Side-chain substitutions in a minibinder against a Roadblock/LAMTOR2 domain

The target was a Roadblock/LAMTOR2 domain-containing protein from Verrucomicrobiales, of which this sequence may represent a single domain: MGQVRDTAQKLYESNSLLGFAITSLEGEMVHNESFFSDEAAGQVIATMVGCVEQLAASGRTVKRLSVEMDDVIVIYTHITDRDRHGMFILSRSCPLDAAADAIAELAA

The starting design was a helical minibinder of 83 residues: SLPERIAGLRRFVEGARSIQSAKDAFYGFVMQVSKDLVRRAMSLERAGAPQGEVDAAEQAVADFRASMRELHPVLQARVKALS

Co-folded model of the target and the binder:
Amino acid sequence: MGQVRDTAQKLYESNSLLGFAITSLEGEMVHNESFFSDEAAGQVIATMVGCVEQLAASGRTVKRLSVEMDDVIVIYTHITDRDRHGMFILSRSCPLDAAADAIAELAA
Amino acid sequence: SLPERIAGLRRFVEGARSIQSAKDAFYGFVMQVSKDLVRRAMSLERAGAPQGEVDAAEQAVADFRASMRELHPVLQARVKALS
């Protein structure tokens, strides 16, 4: 949680983050700090992972995956620490490129 | 108090007459409270506060999120009713 907690704090402080959730690679909920239920957050993460993997199978590397849902933006990232999946829920009014860059550091 | 503020948000969302005002209230509340609670938890940890105090502040984050998970369907229902 340390590196993820630091990223989340940066995003909360910049009025960007509404919540986040983390699953194992197998889809088991690790941490749910969102307003989605565990089931709903897991389904969103699995869907975004499926999209990334399907494109990768066709030879296309996804650099950034964001989905606009209702009045929020959801960004998926791989989290290198302990090899996990992360979903970040952002305000539509946030500085998206800066938020996405901060989140992408978790995949480095 | 936070429980009273959450109850107030619930009543506001249930009675909102516009979709935008219901959404603004819900998302604004989520962001503002999360920012405050996480800032407090991180501040205590950085200051080397007793672990019990840090754990309590982290639990407050978790409890708030559980409350918001219960309230999110209320927002969805009101948005549907106003659609």

The site on the target comprised a helical face bearing Arg5, Gln9, Tyr12 and Glu13, strand residues including Leu18, Asn32 and Glu33, and loops carrying Asn15, Phe35, Phe36, Asp70, Asp71 and Val72. The binder met this surface with its second and third helices. All structures and effects on binding described here were computed, and none was measured. Each mutant was built on the running best, initially the starting design, and compared with it.

The first mutant changed binder Lys23 to Ile. This lysine, in the second helix, lay against target Asp71 and formed a salt bridge with it. The mutation was predicted to destabilize the complex severely and was discarded. Isoleucine only grazed Asp71, and although binder Tyr27 gained a hydrogen bond to that aspartate, binder Arg65 lost its bond to target Tyr12 and binder His72 lost contact with target Phe36. A branched hydrocarbon cannot pair with a carboxylate, so the missing charge was the likely cause.

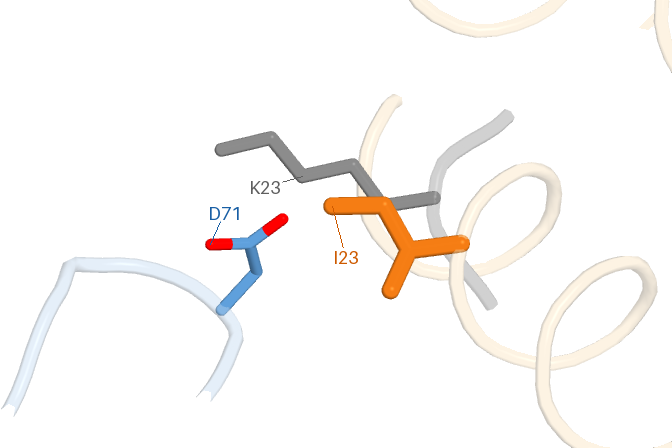
Lys23 to Ile beside target Asp71, with the old side chain in gray, the new one in orange and the target in blue, as in all close-ups. Each close-up shows one of several predicted models, with close polar atoms joined by dashes; some don't hold up in repeat predictions, and the text doesn't count them.

The next mutant combined Met31 to Lys with His72 to Tyr. In the second helix, Met31 had touched target Asn15 and Leu18, while in the third, His72 had rested on target Phe35 and Phe36. Predicted binding was improved, and the double mutant became the running best. Lys31 retained the contact with Leu18 but not Asn15, and Tyr72 lay against both phenylalanines. A larger aromatic ring might cover that hydrophobic pair better, although this comparison alone could not apportion the gain between the mutations.

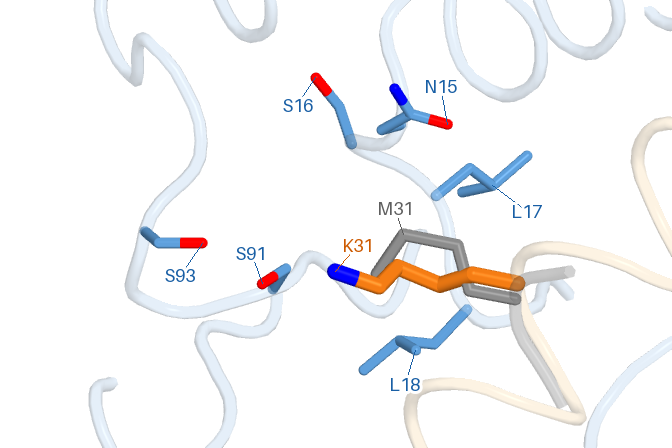
Met31 to Lys, with target Asn15, Leu17, Leu18 and Ser91 among the residues drawn.

Binder Val30, which sat against target Leu18 from the second helix, was then changed to Glu. The modelled interface deteriorated sharply, and valine was retained. The glutamate found no lasting partner, and the binder adopted a different pose. Burying a carboxylate against a leucine would cost it its hydration with nothing in return, which may explain why the original arrangement was abandoned.

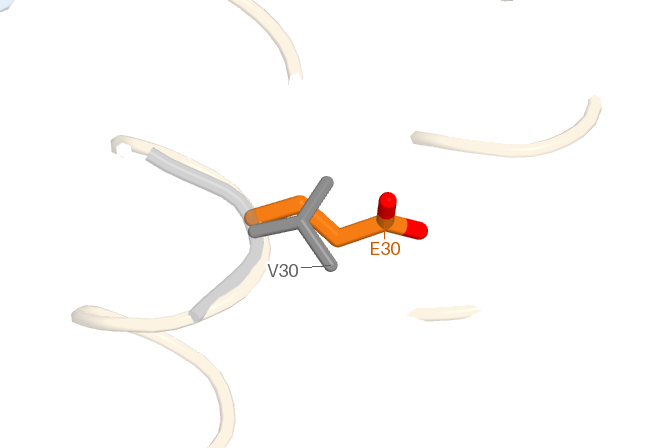
Val30 to Glu, with the two binders superimposed and no target residue near enough to draw.

The mutation Asp36 to Thr concerned a second-helix residue that made no persistent contact with the target. Predicted binding was essentially unchanged, and the running best stood. Threonine also stayed clear of the target, so the negative charge at this position appeared to matter little.

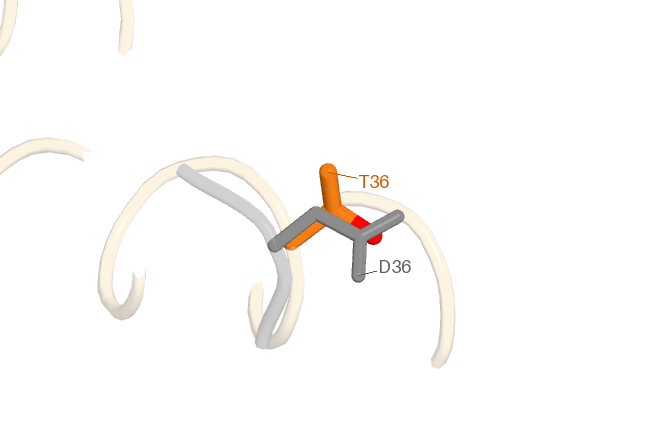
Asp36 to Thr, with no target residue close enough to be shown.

Further along that helix, Met42 to Asn was paired with Arg46 to Asn. In the running best, the methionine lay across target Arg5, Asp6 and Gln9, and the arginine donated a hydrogen bond to Gln9. Together the mutations were predicted to weaken binding greatly, and neither was kept. Asn42 touched and hydrogen-bonded to Gln9 but no longer reached Arg5 or Asp6, and Asn46 lost touch with the target. The short amides probably could not span the gap to the target helix, though their separate effects remained unknown.

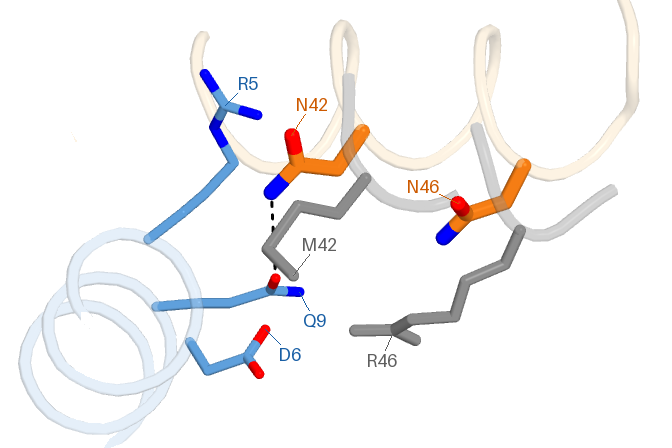
Met42 to Asn and Arg46 to Asn, opposite target Arg5, Asp6 and Gln9.

Binder Tyr72, resting on target Phe35 and Phe36, was next changed to Phe, which removed only its hydroxyl group. Predicted binding was weaker, so tyrosine stayed. The phenylalanine touched the same target rings, and the tyrosine had shown no hydrogen bond to the target. The hydroxyl thus seemed to contribute something that the contacts did not explain.

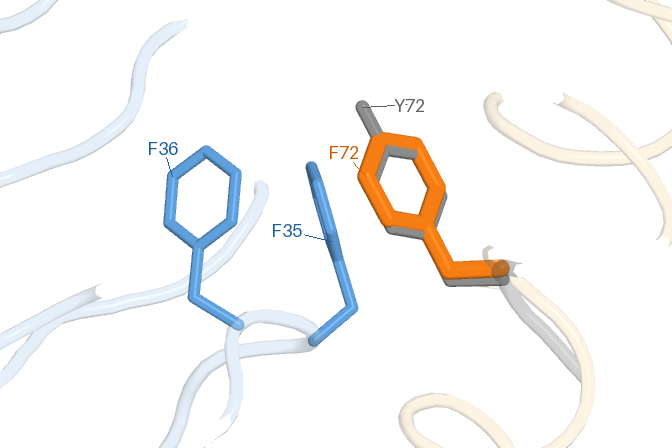
Tyr72 to Phe beside target Phe35 and Phe36.

Another mutant changed Tyr72 to His, returning the starting residue to the same pair of phenylalanines while leaving Lys31 in place. The modelled interface deteriorated markedly, and the reversion was rejected. Histidine touched Phe35 but not Phe36, suggesting that its smaller, more polar ring covered the patch less reliably. This comparison isolated position 72 and pointed to tyrosine as a real contributor to the earlier gain. It gave no evidence of a benefit from Lys31.

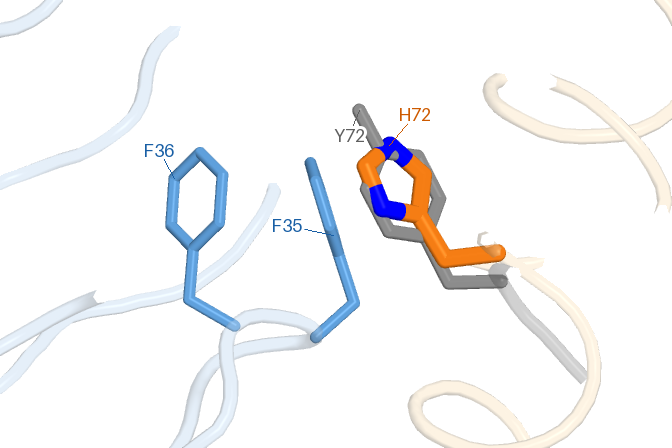
Tyr72 to His, shown with target Phe35 and Phe36.

Binder Lys23, still salt-bridged to target Asp71, was then changed to Arg. This mutation was predicted to stabilize the complex and entered the running best, alongside Lys31 and Tyr72. Arginine preserved the packing and salt bridge with Asp71 and also paired with the neighbouring Asp70. Its longer reach and broad guanidinium group probably allowed it to serve adjacent carboxylates more readily than the lysine amine could.

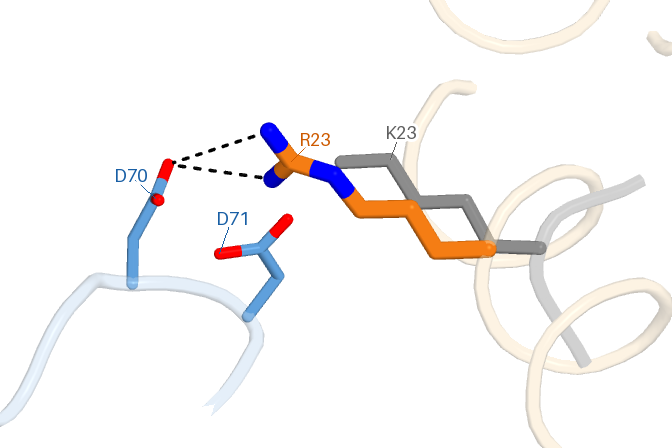
Arg23 in place of Lys23, beside target Asp70 and Asp71.

In the third helix, Met68 to Phe altered a residue that made only glancing contact with target Phe35. Predicted binding was greatly reduced, and methionine was kept. The new ring was no better engaged with Phe35, so the contacts offered no explanation. A rigid side chain may have fitted poorly among the binder's own residues, but this was conjecture.

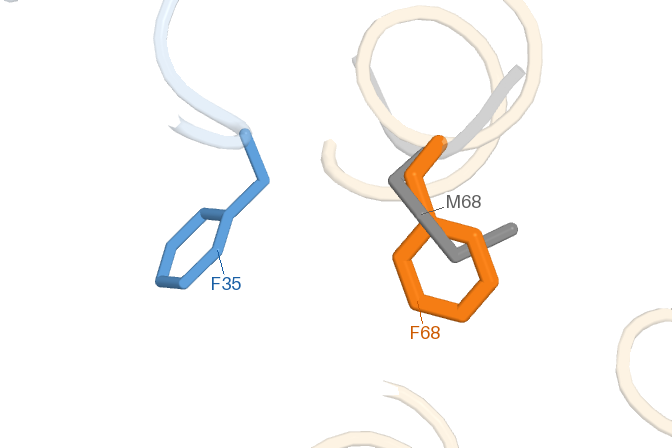
Met68 to Phe near target Phe35.

The following mutant carried Tyr27 to Ala and Arg65 to Asn. Binder Tyr27 lay against target Leu18, Phe35, Asp71 and Val72 and hydrogen-bonded to Asp71. Binder Arg65 formed hydrogen bonds to target Tyr12 and the backbone of Leu18, and touched Glu33 and Ser34. The pair was predicted to destabilize the complex profoundly and was dropped. The binder could no longer be placed with confidence, so no new contacts could be assigned. Shortening a well-connected side chain on each helix presumably removed too much of the interface, but the loss could not be attributed to either alone.

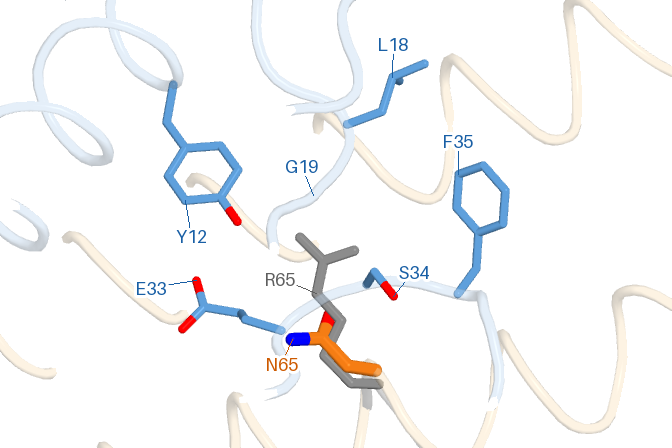
Arg65 to Asn, overlaid on the earlier pose, with target Tyr12, Leu18, Glu33 and Ser34 among the residues shown.

Phe26 to Asn was then combined with Arg46 to Lys, both in the second helix. The phenylalanine had packed against target Phe35, and the arginine had bonded to target Gln9. Predicted binding was much weaker, and the running best was left as it was. Neither new residue held a contact, and the binder shifted, separating its Arg23, Met42 and Val61 from their interactions with target Asp71, Arg5 and Glu33, respectively. Loss of aromatic packing was a plausible cause, although the shorter reach of lysine may also have contributed.

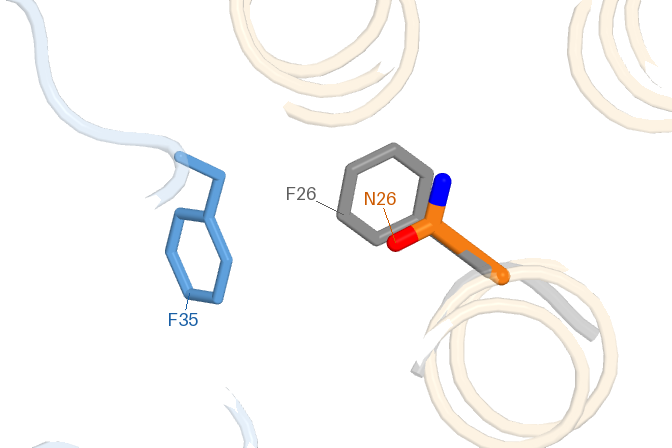
Phe26 to Asn beside target Phe35.

A further mutant joined Tyr27 to Arg with Ser34 to Ile. Binder Tyr27 occupied the patch formed by target Leu18, Phe35, Asp71 and Val72, and binder Ser34 sat against target Tyr12. The modelled interface deteriorated drastically, and both mutations were discarded. No reliable placement of the binder emerged. Arginine may have been a poor substitute for a ring on this largely nonpolar patch despite the nearby aspartate, or isoleucine may have crowded Tyr12.

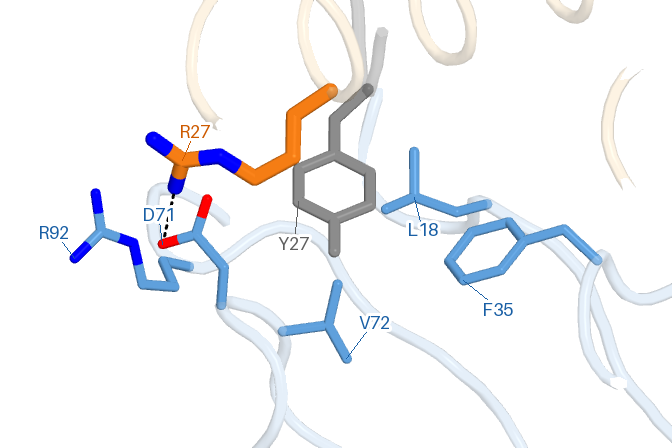
Tyr27 to Arg, with target Leu18, Phe35, Asp71, Val72 and Arg92.

Binder Arg23, which bridged target Asp70 and Asp71, was next changed to Leu. The substitution was predicted to weaken binding severely, and arginine remained. Leucine still touched Asp71 but could form no salt bridge, and binder Phe26 lost its contact with target Phe35. Taken with the isoleucine mutant, this implied that hydrophobic bulk could not replace a positive charge opposite the acidic loop.

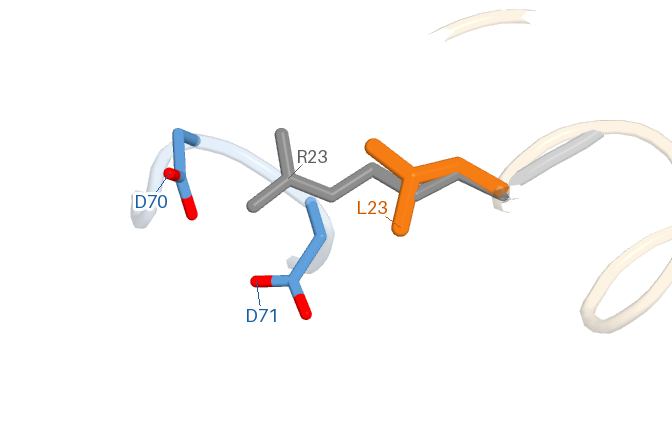
Arg23 to Leu beside target Asp70 and Asp71.

Near the end of the third helix, Lys80 to Ala shortened a side chain that had no regular partner on the target. The mutation left predicted binding about the same and was not adopted. Alanine likewise made no contact, consistent with a position outside the interface.

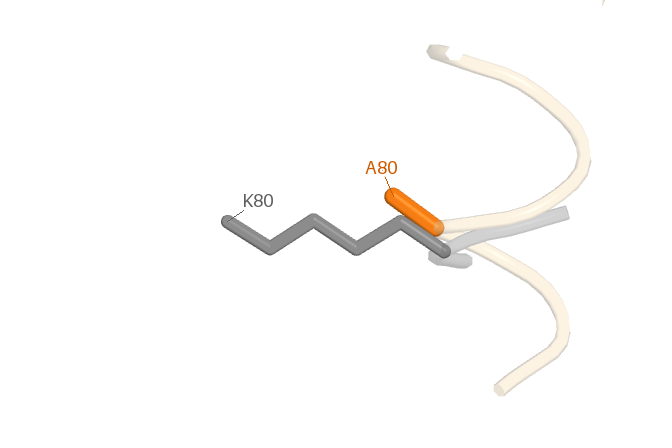
Lys80 to Ala, with no target residue within drawing range.

Binder Arg65 was then changed to Tyr. The arginine had hydrogen-bonded to target Tyr12 and the Leu18 backbone while lying against Glu33 and Ser34. Predicted binding was stronger, and this mutant became the running best. Tyrosine preserved all of those interactions and added packing against target Leu18 and Gly19. Its hydroxyl could evidently take over the hydrogen bonding, while the flat ring probably fitted the strand surface more closely. The position therefore did not seem to need a positive charge.

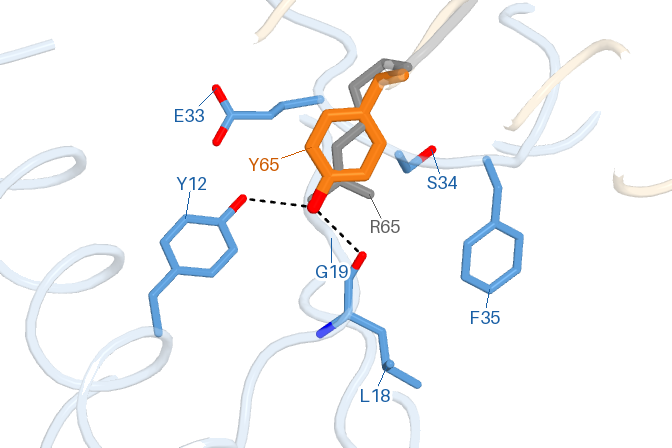
Arg65 to Tyr among target Tyr12, Leu18, Gly19, Glu33, Ser34 and Phe35.

Tyr65 to Asn was next tested together with Arg69 to Glu. The tyrosine made the contacts just described, and Arg69, a helical turn away, bonded to the backbone of target Asn32 and Ser34 and lay against Phe35 and Phe36. Predicted binding was sharply reduced, and neither mutation was retained. Both new residues were disengaged, the binder moved, and the salt bridges from binder Arg23 to target Asp71 and from binder Glu58 to target Arg5 were lost. Asparagine was probably too short, and glutamate cannot donate hydrogen bonds to backbone carbonyls. Either defect might have displaced the helix.

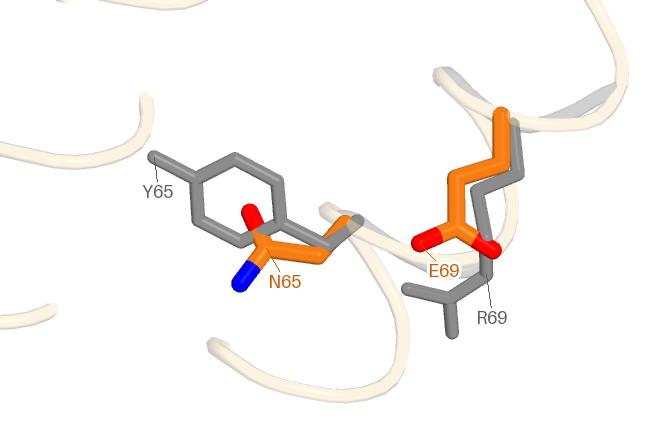
Tyr65 to Asn and Arg69 to Glu, with the binders superimposed and no target residue near enough to draw.

Lys31 to Tyr was then paired with Arg69 to Pro. In the running best, binder Lys31 touched target Leu18 and Ser91 and hydrogen-bonded to Ser91, while Arg69 held the target backbone at Asn32 and Ser34 and lay on the phenylalanine pair. The combination was predicted to destabilize the complex greatly and was rejected. Tyr31 kept the bond to Ser91 and packed against target Asn15, Leu17 and Leu18, and binder Met68 came to rest on Phe35. Pro69 touched target Phe36 and Ser37 but made no backbone hydrogen bonds. Since proline also tends to distort helices, it was the likelier cause, although it was not tested alone.

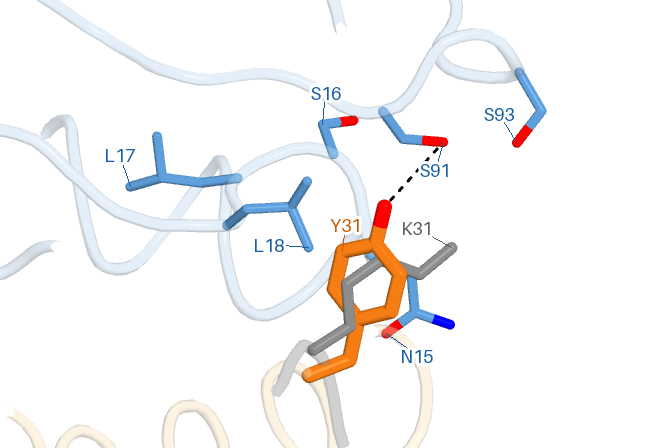
Lys31 to Tyr, with target Asn15, Leu17, Leu18 and Ser91 among the residues drawn.

The mutation Gly8 to Ala lay in the binder's first helix, where glycine had no sustained contact with the target. The modelled interface showed no appreciable change, and glycine was kept. Alanine generally favors helix formation, but it made no target contact here, and any benefit to the fold was not apparent in predicted binding.

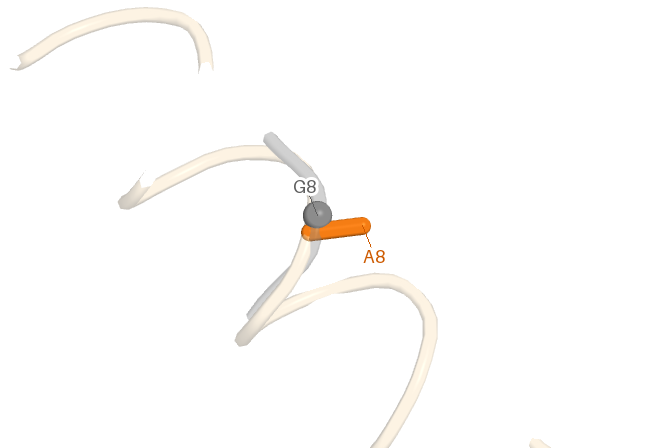
Gly8 to Ala, with no target residue close enough to appear.

The best design overall carried Lys23 to Arg, Met31 to Lys, Arg65 to Tyr and His72 to Tyr. Its interface was modelled with confidence, and its predicted binding was far stronger than that of the starting design. Its sequence was: SLPERIAGLRRFVEGARSIQSARDAFYGFVKQVSKDLVRRAMSLERAGAPQGEVDAAEQAVADFYASMRELYPVLQARVKALS

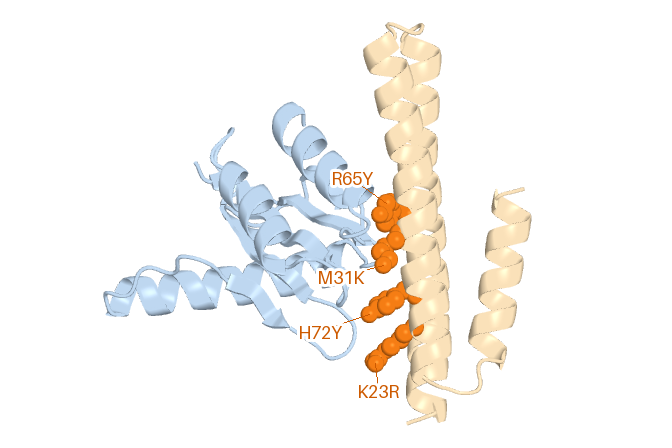
The final complex, with the target in pale blue, the binder in pale orange and the side chains that differ from the start as orange spheres.

The predictions favored a binder that covered the target's exposed hydrophobic residues and matched the polar groups around them. Position 23 called for a positive charge opposite target Asp70 and Asp71, with arginine preferred to lysine. Tyrosine was favored at 65, where it combined packing with hydrogen bonds to target Tyr12 and the Leu18 backbone, and at 72, where it outperformed phenylalanine and histidine against target Phe35 and Phe36. Position 30 suited a small nonpolar residue against Leu18, and 68 suited methionine better than phenylalanine.

The evidence from paired mutations was less direct, but supported keeping the binder's aromatic Phe26 and Tyr27 over the patch around target Phe35, the long Met42 and Arg46 opposite the target helix, and Arg69 as a donor to the target backbone. The salt bridges from binder Arg39 and Glu58 to target Glu13 and Arg5 were present in the final model but were never tested directly. The predictions argued against aliphatic residues at the acidic loop, a carboxylate beside Leu18, shortened side chains at the main contacts and, less certainly, proline in the third helix. The substitutions tried at positions 8, 36 and 80, away from the target, made little difference.